# Tuning a nanobody against the flagellar protein FliT

The landmark of this site on FliT, a flagellar protein from Burkholderiaceae, is a tryptophan on a helix that mixes hydrophobic, polar and acidic side chains. The binder is a 113-residue nanobody. Nothing here has been assayed: structures and effects on binding are all model predictions.

Target: MNLKAEYFARYEALAAVSGRMLSAARGADWSALPELQDEFLRLVHGLKEADPGVALDESDLGRKLGLIRRILADDAAIRDLASPEVARLSALFEARRSTKVLTDLYRARG

Starting nanobody: DVQLQASGGGSVQAGGSLRLSCVASQNILDFFTLGWYRQVPGSQRERVALIHEDRTYYAGSVEGRFTISRDNAKNSIYLQMNNLKPEDSAVYYCRATTWEPYWGQGTQVTVSS

Co-folded model of the target and the binder:
Amino acid sequence: MNLKAEYFARYEALAAVSGRMLSAARGADWSALPELQDEFLRLVHGLKEADPGVALDESDLGRKLGLIRRILADDAAIRDLASPEVARLSALFEARRSTKVLTDLYRARG
Amino acid sequence: DVQLQASGGGSVQAGGSLRLSCVASQNILDFFTLGWYRQVPGSQRERVALIHEDRTYYAGSVEGRFTISRDNAKNSIYLQMNNLKPEDSAVYYCRATTWEPYWGQGTQVTVSS
């Protein structure tokens, strides 16, 4: 419909792919992750180029942050499944380098 | 940044063997999967092998001939390639998969008949 609706549809798509990655990890289907990661990165790249067409109000920013938080939660869960010992140590030192791509999503818009 | 350095390519006669190595600049336990891909000119990269912990996955064309392995202490993965065929000639790339893929620079394998 409009640029703002398309903008948020892209965040919804990212959250959906994130959920599929988590489902694959929970099922120990690690061979599925490279293609899902490629899809996620394509969506992130498209989103960095997207313009919502209007300034985002406080309600919009809250919605955006909610979707990003869902994706970050999925990332943490996948990392815990991928390397349980590394995940335990990382929680002690706050060392989650793989979330850099995700944090770029909201830094790009302020 | 993550750096991946691939090595071990070269020229061999059919039936020969090669061992590829890929060294990561950081702890390979930080990645979801690690793997080897290959590419011939004019084609897309194709997956050859993947590894996650002790689980391995192979393309059908290399199963039984290639073995992927890893050495966590050396931050390295390997591809042992036995009974090589001219069809295996390609540039081989290692890949580390997280939310963002990382690729090595590639190492050429040439198998002559």
């Amino acid at each position: 419909m409009n640029l703002k609706a398309e903008y948020f549809a892209r965040y919804e798509a990212l959250a959906a792919v994130s959920g599929r990655m988590l489902s694959a990890a929970r099922g120990a289907d690690w061979s599925a992750l490279p293609e899902l990661q490629d899809e996620f990165l394509r969506l992130v790249h498209g989103l960095k180029e997207a313009d919502p067409g209007v300034a985002l109000d406080e309600s919009d920013l809250g919605r955006k942050l909610g979707l990003i938080r869902r994706i970050l939660a999925d990332d943490a869960a996948i990392r815990d499944l991928a390397s349980p010992e590394v995940a335990r140590l990382s929680a002690l030192f706050e060392a989650r380098r793989s979330t850099k791509v995700l944090t770029d999503l909201y830094r790009a818009r302020g | 940044d993550v750096q991946l350095q691939a090595s071990g390519g070269g020229s061999v006669q059919a039936g020969g063997s090669l061992r590829l190595s890929c060294v990561a600049s950081q702890n390979i336990l930080d990645f979801f999967t690690l793997g080897w891909y290959r590419q011939v000119p004019g084609s897309q990269r194709e997956r050859v092998a993947l590894i996650h912990e002790d689980r391995t996955y192979y393309a059908g064309s290399v199963e039984g001939r290639f073995t992927i392995s890893r050495d966590n202490a050396k931050n390295s993965i390997y591809l042992q390639m036995n009974n090589l065929k001219p069809e295996d000639s390609a540039v081989y790339y290692c890949r580390a998969t997280t939310w963002e893929p990382y690729w090595g620079q590639g190492t050429q394998v040439t198998v002559s008949s």

Numbering runs sequentially along each chain and follows no antibody scheme. The landmark is FliT W30, which initially meets nanobody T33 in CDR1 and H52 in CDR2. Nearby, nanobody F32 lies against hydrophobic target side chains, while CDR3 brings R95 to FliT D38 and W99 to a patch around FliT F40. Each mutant is built on, and compared with, the best design so far, called the baseline.

## 1. R55F and W99G

This double mutant's affinity probably sinks below the baseline. In CDR2, R55 only grazes FliT A28. W99, however, packs against target S18, M21, F40, I78 and L102 and hydrogen-bonds to D75, which glycine's lone hydrogen cannot replace. Losing the indole is the likelier cause, but the mutations come together and the mutant has no reliable pose.

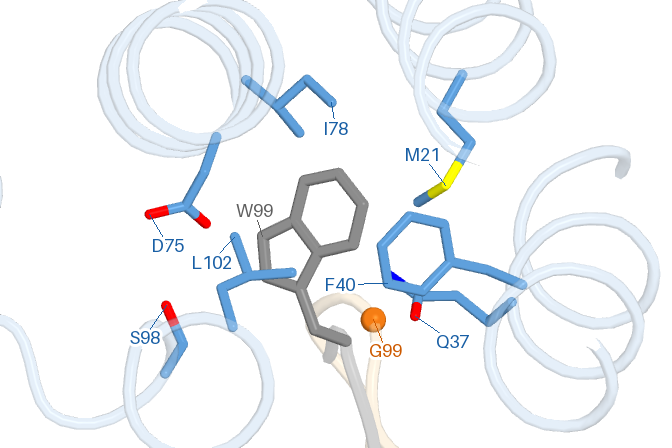
W99G overlaid on the earlier pose, with the old side chain gray, the new residue orange and FliT residues, including M21, F40 and D75, blue. Only one of the repeated predictions is pictured each time, with dashes for its possible hydrogen bonds; some don't hold up in repeat predictions, and the text doesn't count them.

## 2. R55Y

With R55Y, predicted binding strength stays about the same. The tyrosine rests against FliT R26 and L81, where arginine only brushed A28, but the nanobody also sits differently. New contacts in a different pose need not add up to a gain, and R55 stays.

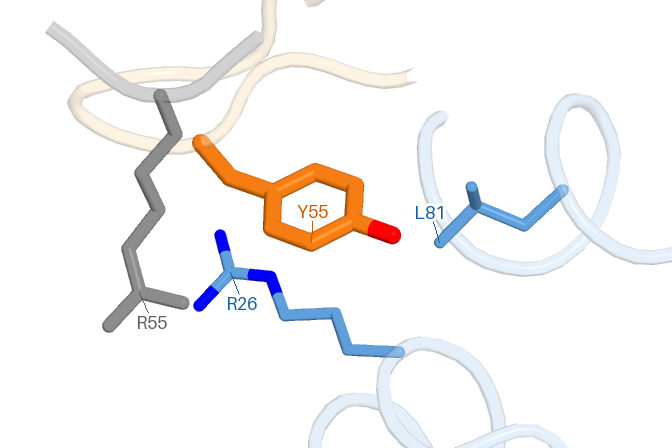
R55Y beside FliT R26 and L81, with the old binder overlaid on the new pose.

## 3. E100K

From what the model says, E100K likely has little effect on binding. This CDR3 glutamate lies against FliT V101 without forming a salt bridge, which may be why reversing its charge is tolerated. The lysine cannot be placed with confidence, and the baseline is unchanged.

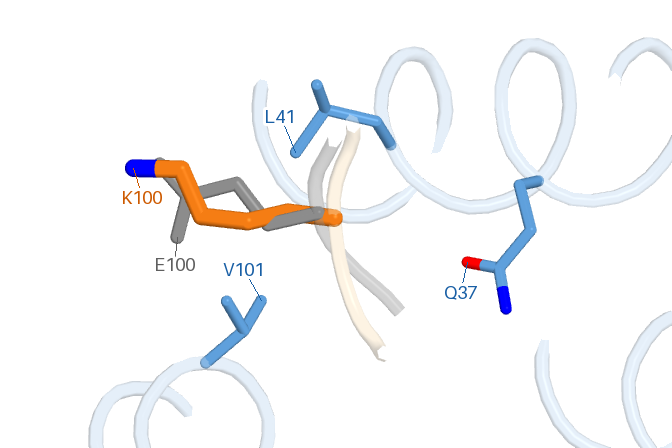
E100K overlaid on the earlier pose, near FliT Q37, L41 and V101.

## 4. R55H

Relative to the baseline, R55H lowers predicted affinity. Arginine has only a glancing contact with FliT A28, and the histidine mutant yields no dependable pose. The contacts do not explain this loss.

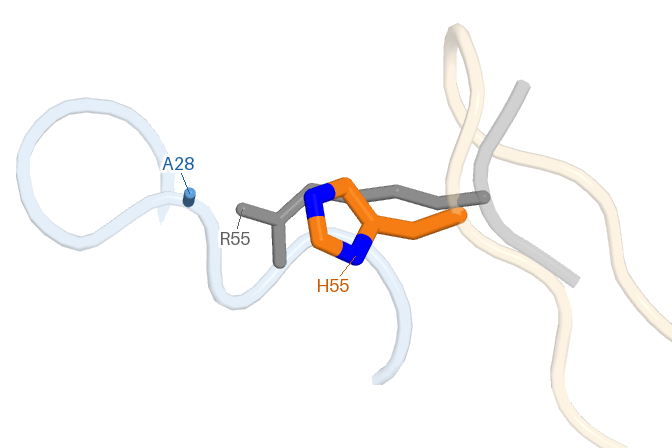
R55H overlaid on the earlier pose, next to FliT A28.

## 5. F32W

The F32W mutant is predicted to bind more tightly than the baseline. In CDR1, phenylalanine touches FliT L33, Q37, I78 and R79. Tryptophan keeps L33 and I78 and trades the polar partners for target M21, W30 and A82. The larger ring plausibly covers this hydrophobic surface between helices more fully. F32W is carried forward.

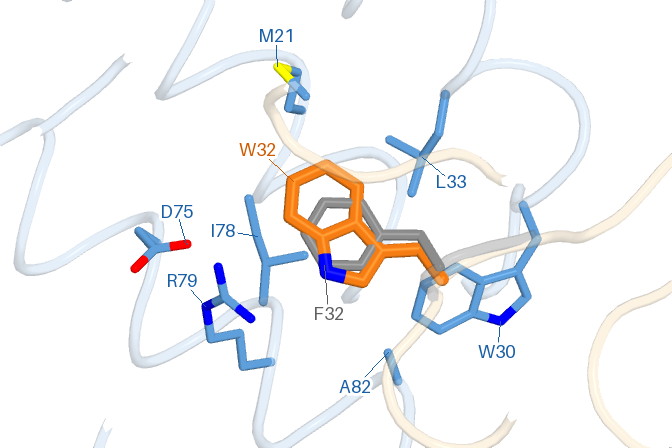
F32W among FliT M21, W30, L33, I78 and A82.

## 6. W99G

The W99G mutant's affinity probably falls far below the new baseline. This time the mutation is isolated: it removes the packing around FliT M21, F40 and I78 and the hydrogen bond to D75, and no trustworthy pose remains. Glycine presumably leaves the patch uncovered and may also loosen CDR3.

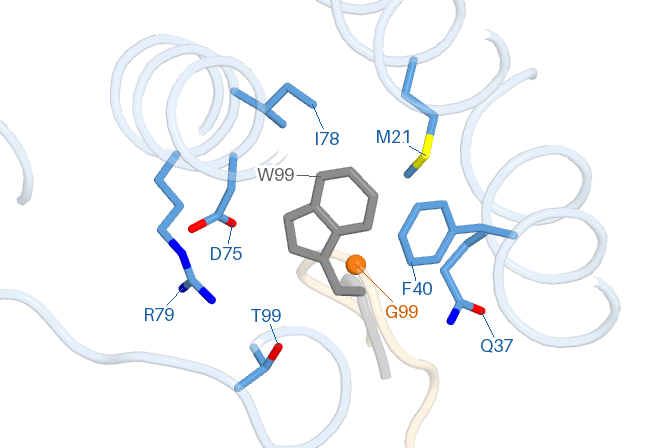
W99G overlaid on the earlier pose, with FliT M21, F40, D75 and I78.

## 7. T97V

When T97V is applied, binding should weaken. T97 in CDR3 sits against FliT P34 and Q37. Valine has nearly the same shape, with a methyl replacing the hydroxyl, yet the model cannot settle on a pose for it in this background. The contacts offer no clear reason, and the baseline stands.

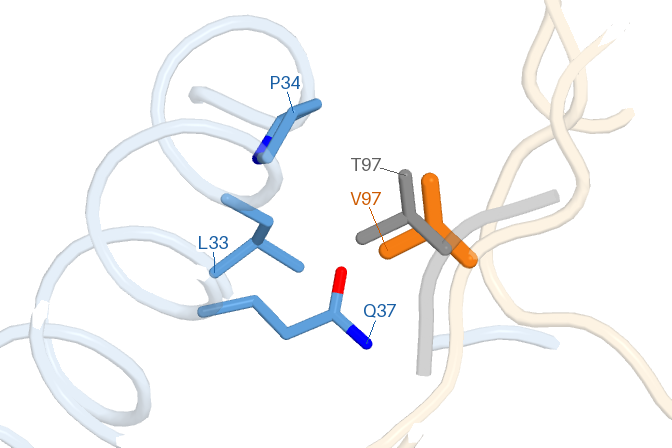
T97V beside FliT L33, P34 and Q37.

## 8. E53D

The model suggests that E53D leaves binding about where it is. This CDR2 glutamate skims FliT A82, S83 and P84, and the shorter aspartate makes no consistent contact. Such marginal contacts apparently contribute little. E53 is retained.

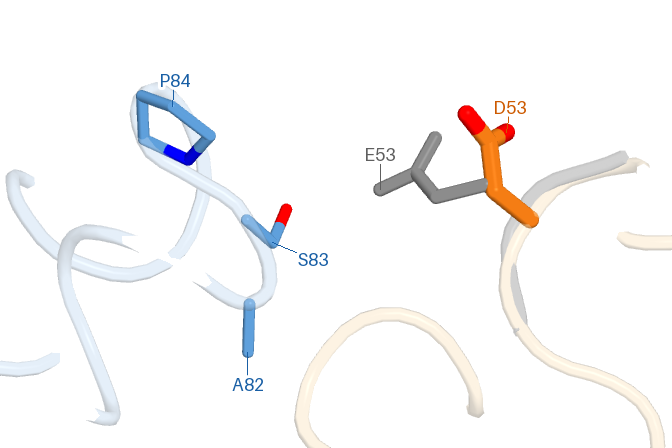
E53D near FliT A82, S83 and P84.

## 9. W99L and P101D

Together, W99L and P101D sharply lower predicted affinity. Leucine is smaller than tryptophan and cannot hydrogen-bond to FliT D75 through its side chain. Aspartate replaces a CDR3 proline that rests on target Q37 and L41, potentially relaxing the loop and putting charge beside a hydrophobic residue. There is no reliable pose, and this pair alone cannot apportion the blame.

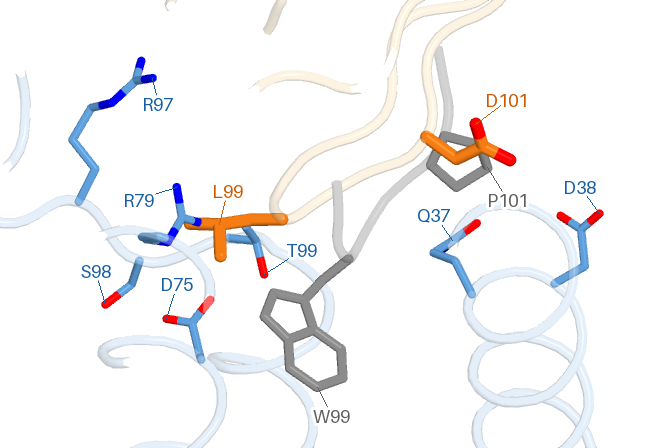
W99L and P101D overlaid on the earlier pose, with FliT Q37, D38, D75 and R79.

## 10. E100L

The E100L mutant is expected to bind less tightly than the baseline. Glutamate's neighbour is FliT V101, so leucine looks like a natural partner, but no convincing pose emerges. Since lysine is tolerated in mutant 3, this position may prefer a long polar side chain of either charge.

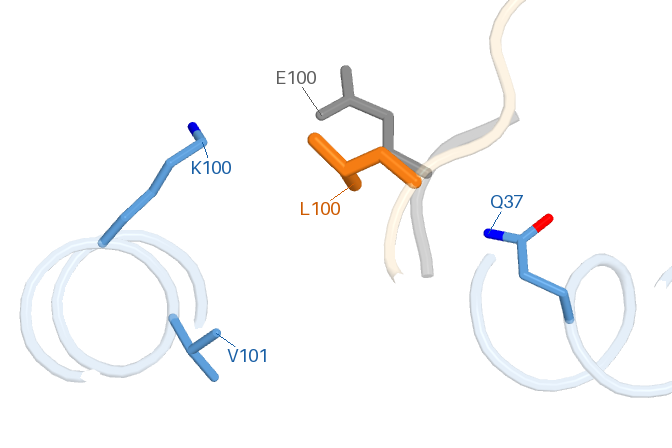
E100L near FliT Q37, K100 and V101.

## 11. T33V and W99L

This double mutant's affinity probably rises above the baseline. In CDR1, V33 keeps threonine's contact with FliT W30 and adds target L33, a sensible match for a fully nonpolar side chain. L99 keeps the backbone hydrogen bond to FliT Q37 and packs against target F40, D75 and S98, although the hydrogen bond to D75 is gone.

Both mutations are carried forward, and neither can take sole credit. Leucine is evidently acceptable at 99 alongside V33, which casts suspicion on P101D in mutant 9 without proving it responsible.

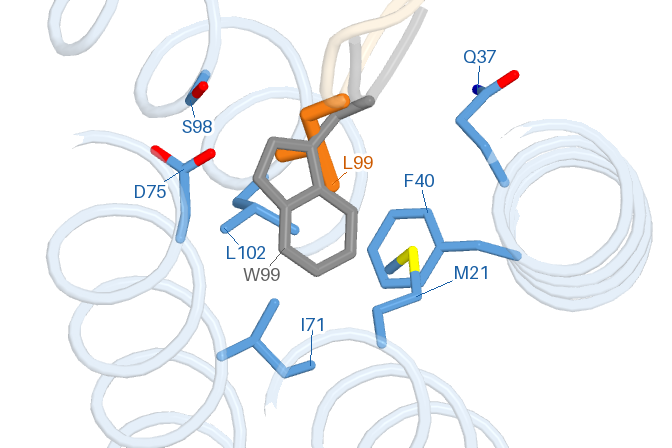
W99L among FliT M21, Q37, F40, D75 and S98.

## 12. R95L

With R95L, binding should weaken drastically. This CDR3 arginine lies against FliT P34, hydrogen-bonds to its backbone and to Q37, and forms a salt bridge with D38. Leucine's side chain can make none of those polar interactions, which is the likely reason for the loss. Its pose is uncertain.

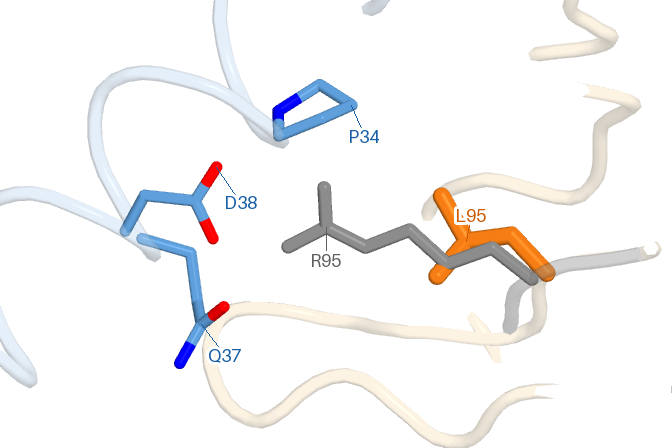
R95L overlaid on the earlier pose, facing FliT P34, Q37 and D38.

## 13. L29E and T97K

According to the model, L29E with T97K likely diminishes binding. In CDR1, position 29 loses its backbone hydrogen bond to FliT S83 and finds no stable replacement. Position 97 leaves target P34 and Q37, with lysine instead contacting A76, hydrogen-bonding to its backbone and pairing with D80. That salt bridge belongs to a different pose and apparently does not repay what is lost. Neither mutation is kept.

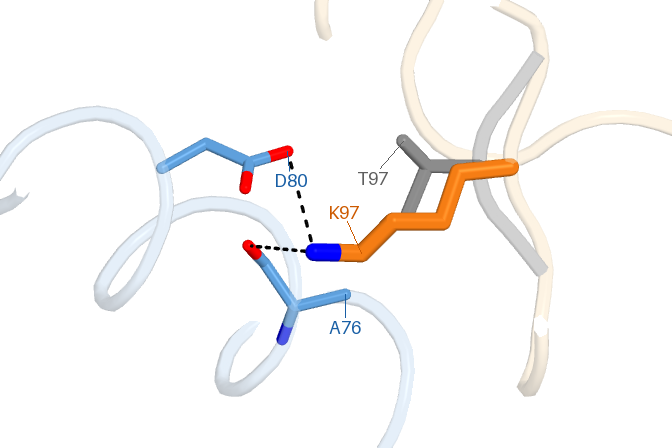
T97K with FliT A76 and D80, with the old binder overlaid on the new pose.

## 14. L99N

Against the baseline, L99N greatly reduces computed affinity. Leucine packs against FliT F40, D75 and S98, whereas the asparagine mutant cannot be placed reliably. The two side chains are similar in size, so the result suggests that this position needs hydrophobic character as well as bulk.

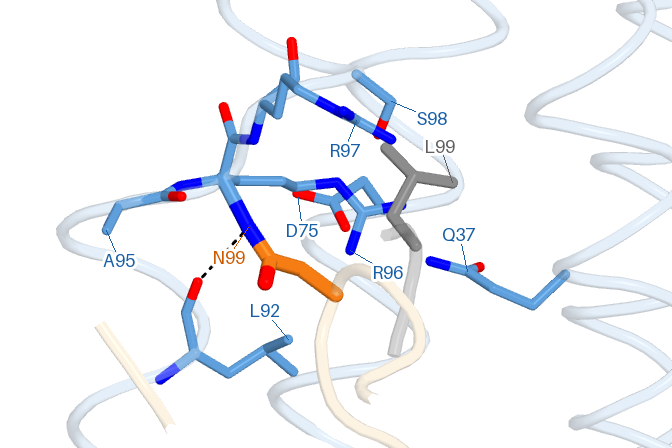
L99N with FliT Q37, D75, R97 and S98.

## 15. R95M

The R95M mutant is predicted to bind far less tightly than the baseline. Methionine is long and flexible, but it lacks the guanidinium group that suits FliT Q37, D38 and the P34 backbone. Again there is no dependable pose. Taken with R95L, this points to arginine's charge and hydrogen bonding as what matters.

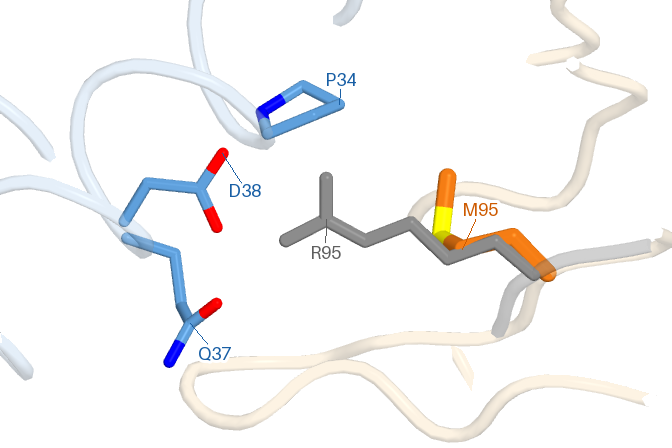
R95M overlaid on the earlier pose, facing FliT P34, Q37 and D38.

## 16. T97V

On the current baseline, T97V probably raises affinity by a large margin. Valine keeps threonine's contacts with FliT P34 and Q37 and adds L33. The surrounding loop adjusts too: the backbones of nanobody T98 and E100 gain hydrogen bonds to target Q37, and E100 bonds to the backbone of target K100. In exchange, Q37 loses its bond to the nanobody L99 backbone and its contact with P101.

The same mutation is unfavorable in mutant 7, and the backgrounds differ only by T33V and W99L. One or both may let CDR3 settle in a way that suits valine, so a rejected mutation can be worth retesting once its neighbours change. T97V is carried forward.

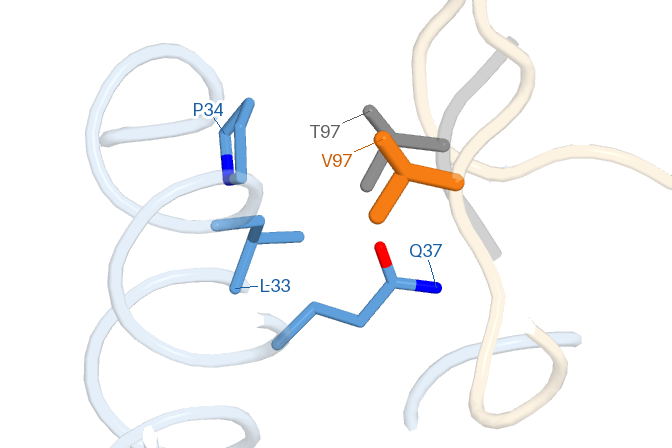
T97V against FliT L33, P34 and Q37.

## 17. V97S

When V97S is applied, binding should weaken severely. Serine hydrogen-bonds to FliT Q37 but gives up valine's packing against L33, P34 and Q37. Elsewhere, nanobody W32 loses target M21, and nanobody E100 loses its bond to the target K100 backbone. Nanobody D30 gains a salt bridge with FliT R97, and P101 returns to target Q37. These gains appear to be worth much less than a snug nonpolar fit.

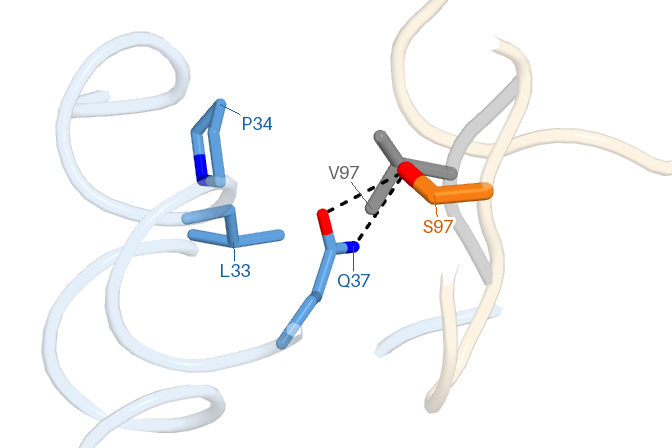
V97S beside FliT L33, P34 and Q37.

## 18. Y102G

The model indicates that Y102G likely reduces binding. Neither tyrosine nor glycine makes a lasting target contact at this CDR3 position, so the contacts do not account for it. Tyrosine may help support the loop's shape, and it is retained.

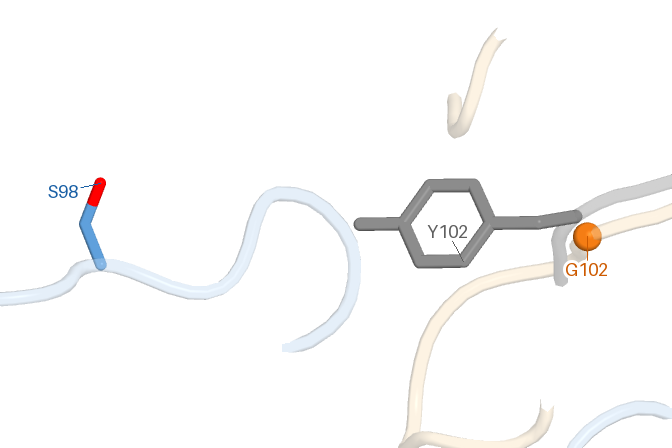
Y102G shown with FliT S98.

## 19. H52F

Compared with the baseline, H52F steeply lowers predicted affinity. In CDR2, histidine packs against FliT W30 and A82 and hydrogen-bonds to W30. Phenylalanine is aromatic too, but it is larger and has no ring nitrogen. Either the missing bond or crowding could be responsible, and without a reliable pose the two cannot be separated.

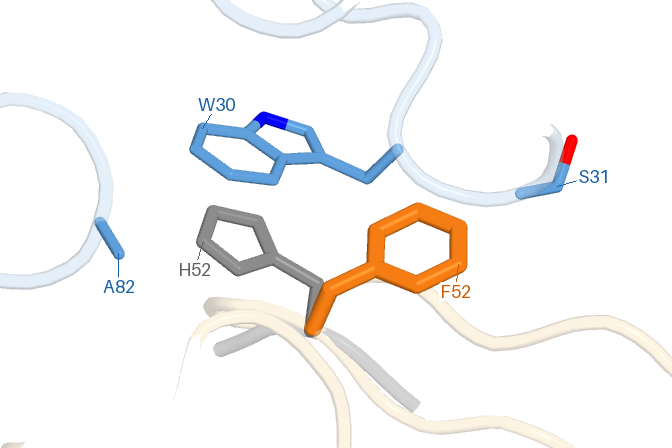
H52F with FliT W30, S31 and A82.

## What FliT wants from a binder

The best design is mutant 16, which carries F32W, T33V, T97V and W99L. It is predicted to bind far better than the start, and its interface is modelled with confidence.

Final nanobody: DVQLQASGGGSVQAGGSLRLSCVASQNILDFWVLGWYRQVPGSQRERVALIHEDRTYYAGSVEGRFTISRDNAKNSIYLQMNNLKPEDSAVYYCRAVTLEPYWGQGTQVTVSS

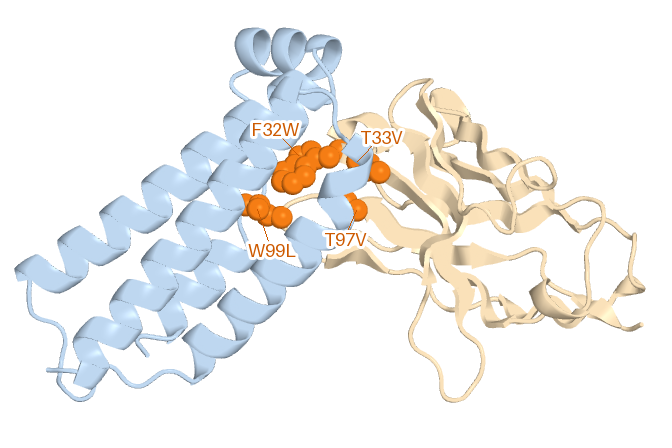
The final complex, with FliT pale blue, the nanobody pale orange and the side chains changed from the start as orange spheres.

The predictions favor a hydrophobic centre built from CDR1 and CDR3. Tryptophan at nanobody position 32 covers FliT M21, L33, I78 and A82. Valines at 33 and 97 both meet target L33, though V97 helps only after T33V and W99L are in place. Position 99 needs a sizeable hydrophobic side chain facing FliT F40, here leucine.

Around that centre, they favor specific polar partners: arginine at 95 for FliT P34, Q37 and D38, histidine at 52 for FliT W30, and a CDR3 backbone positioned to hydrogen-bond to target Q37.

They argue against nonpolar replacements for nanobody R95, H52 or E100, glycine or asparagine at 99, serine at 97 and glycine at 102. The charged residues tried at 29, 97 and 101 appear only in unfavorable double mutants, so they are suspect but individually untested. At the rim, the changes tried at 53 and 55 bring no predicted gain.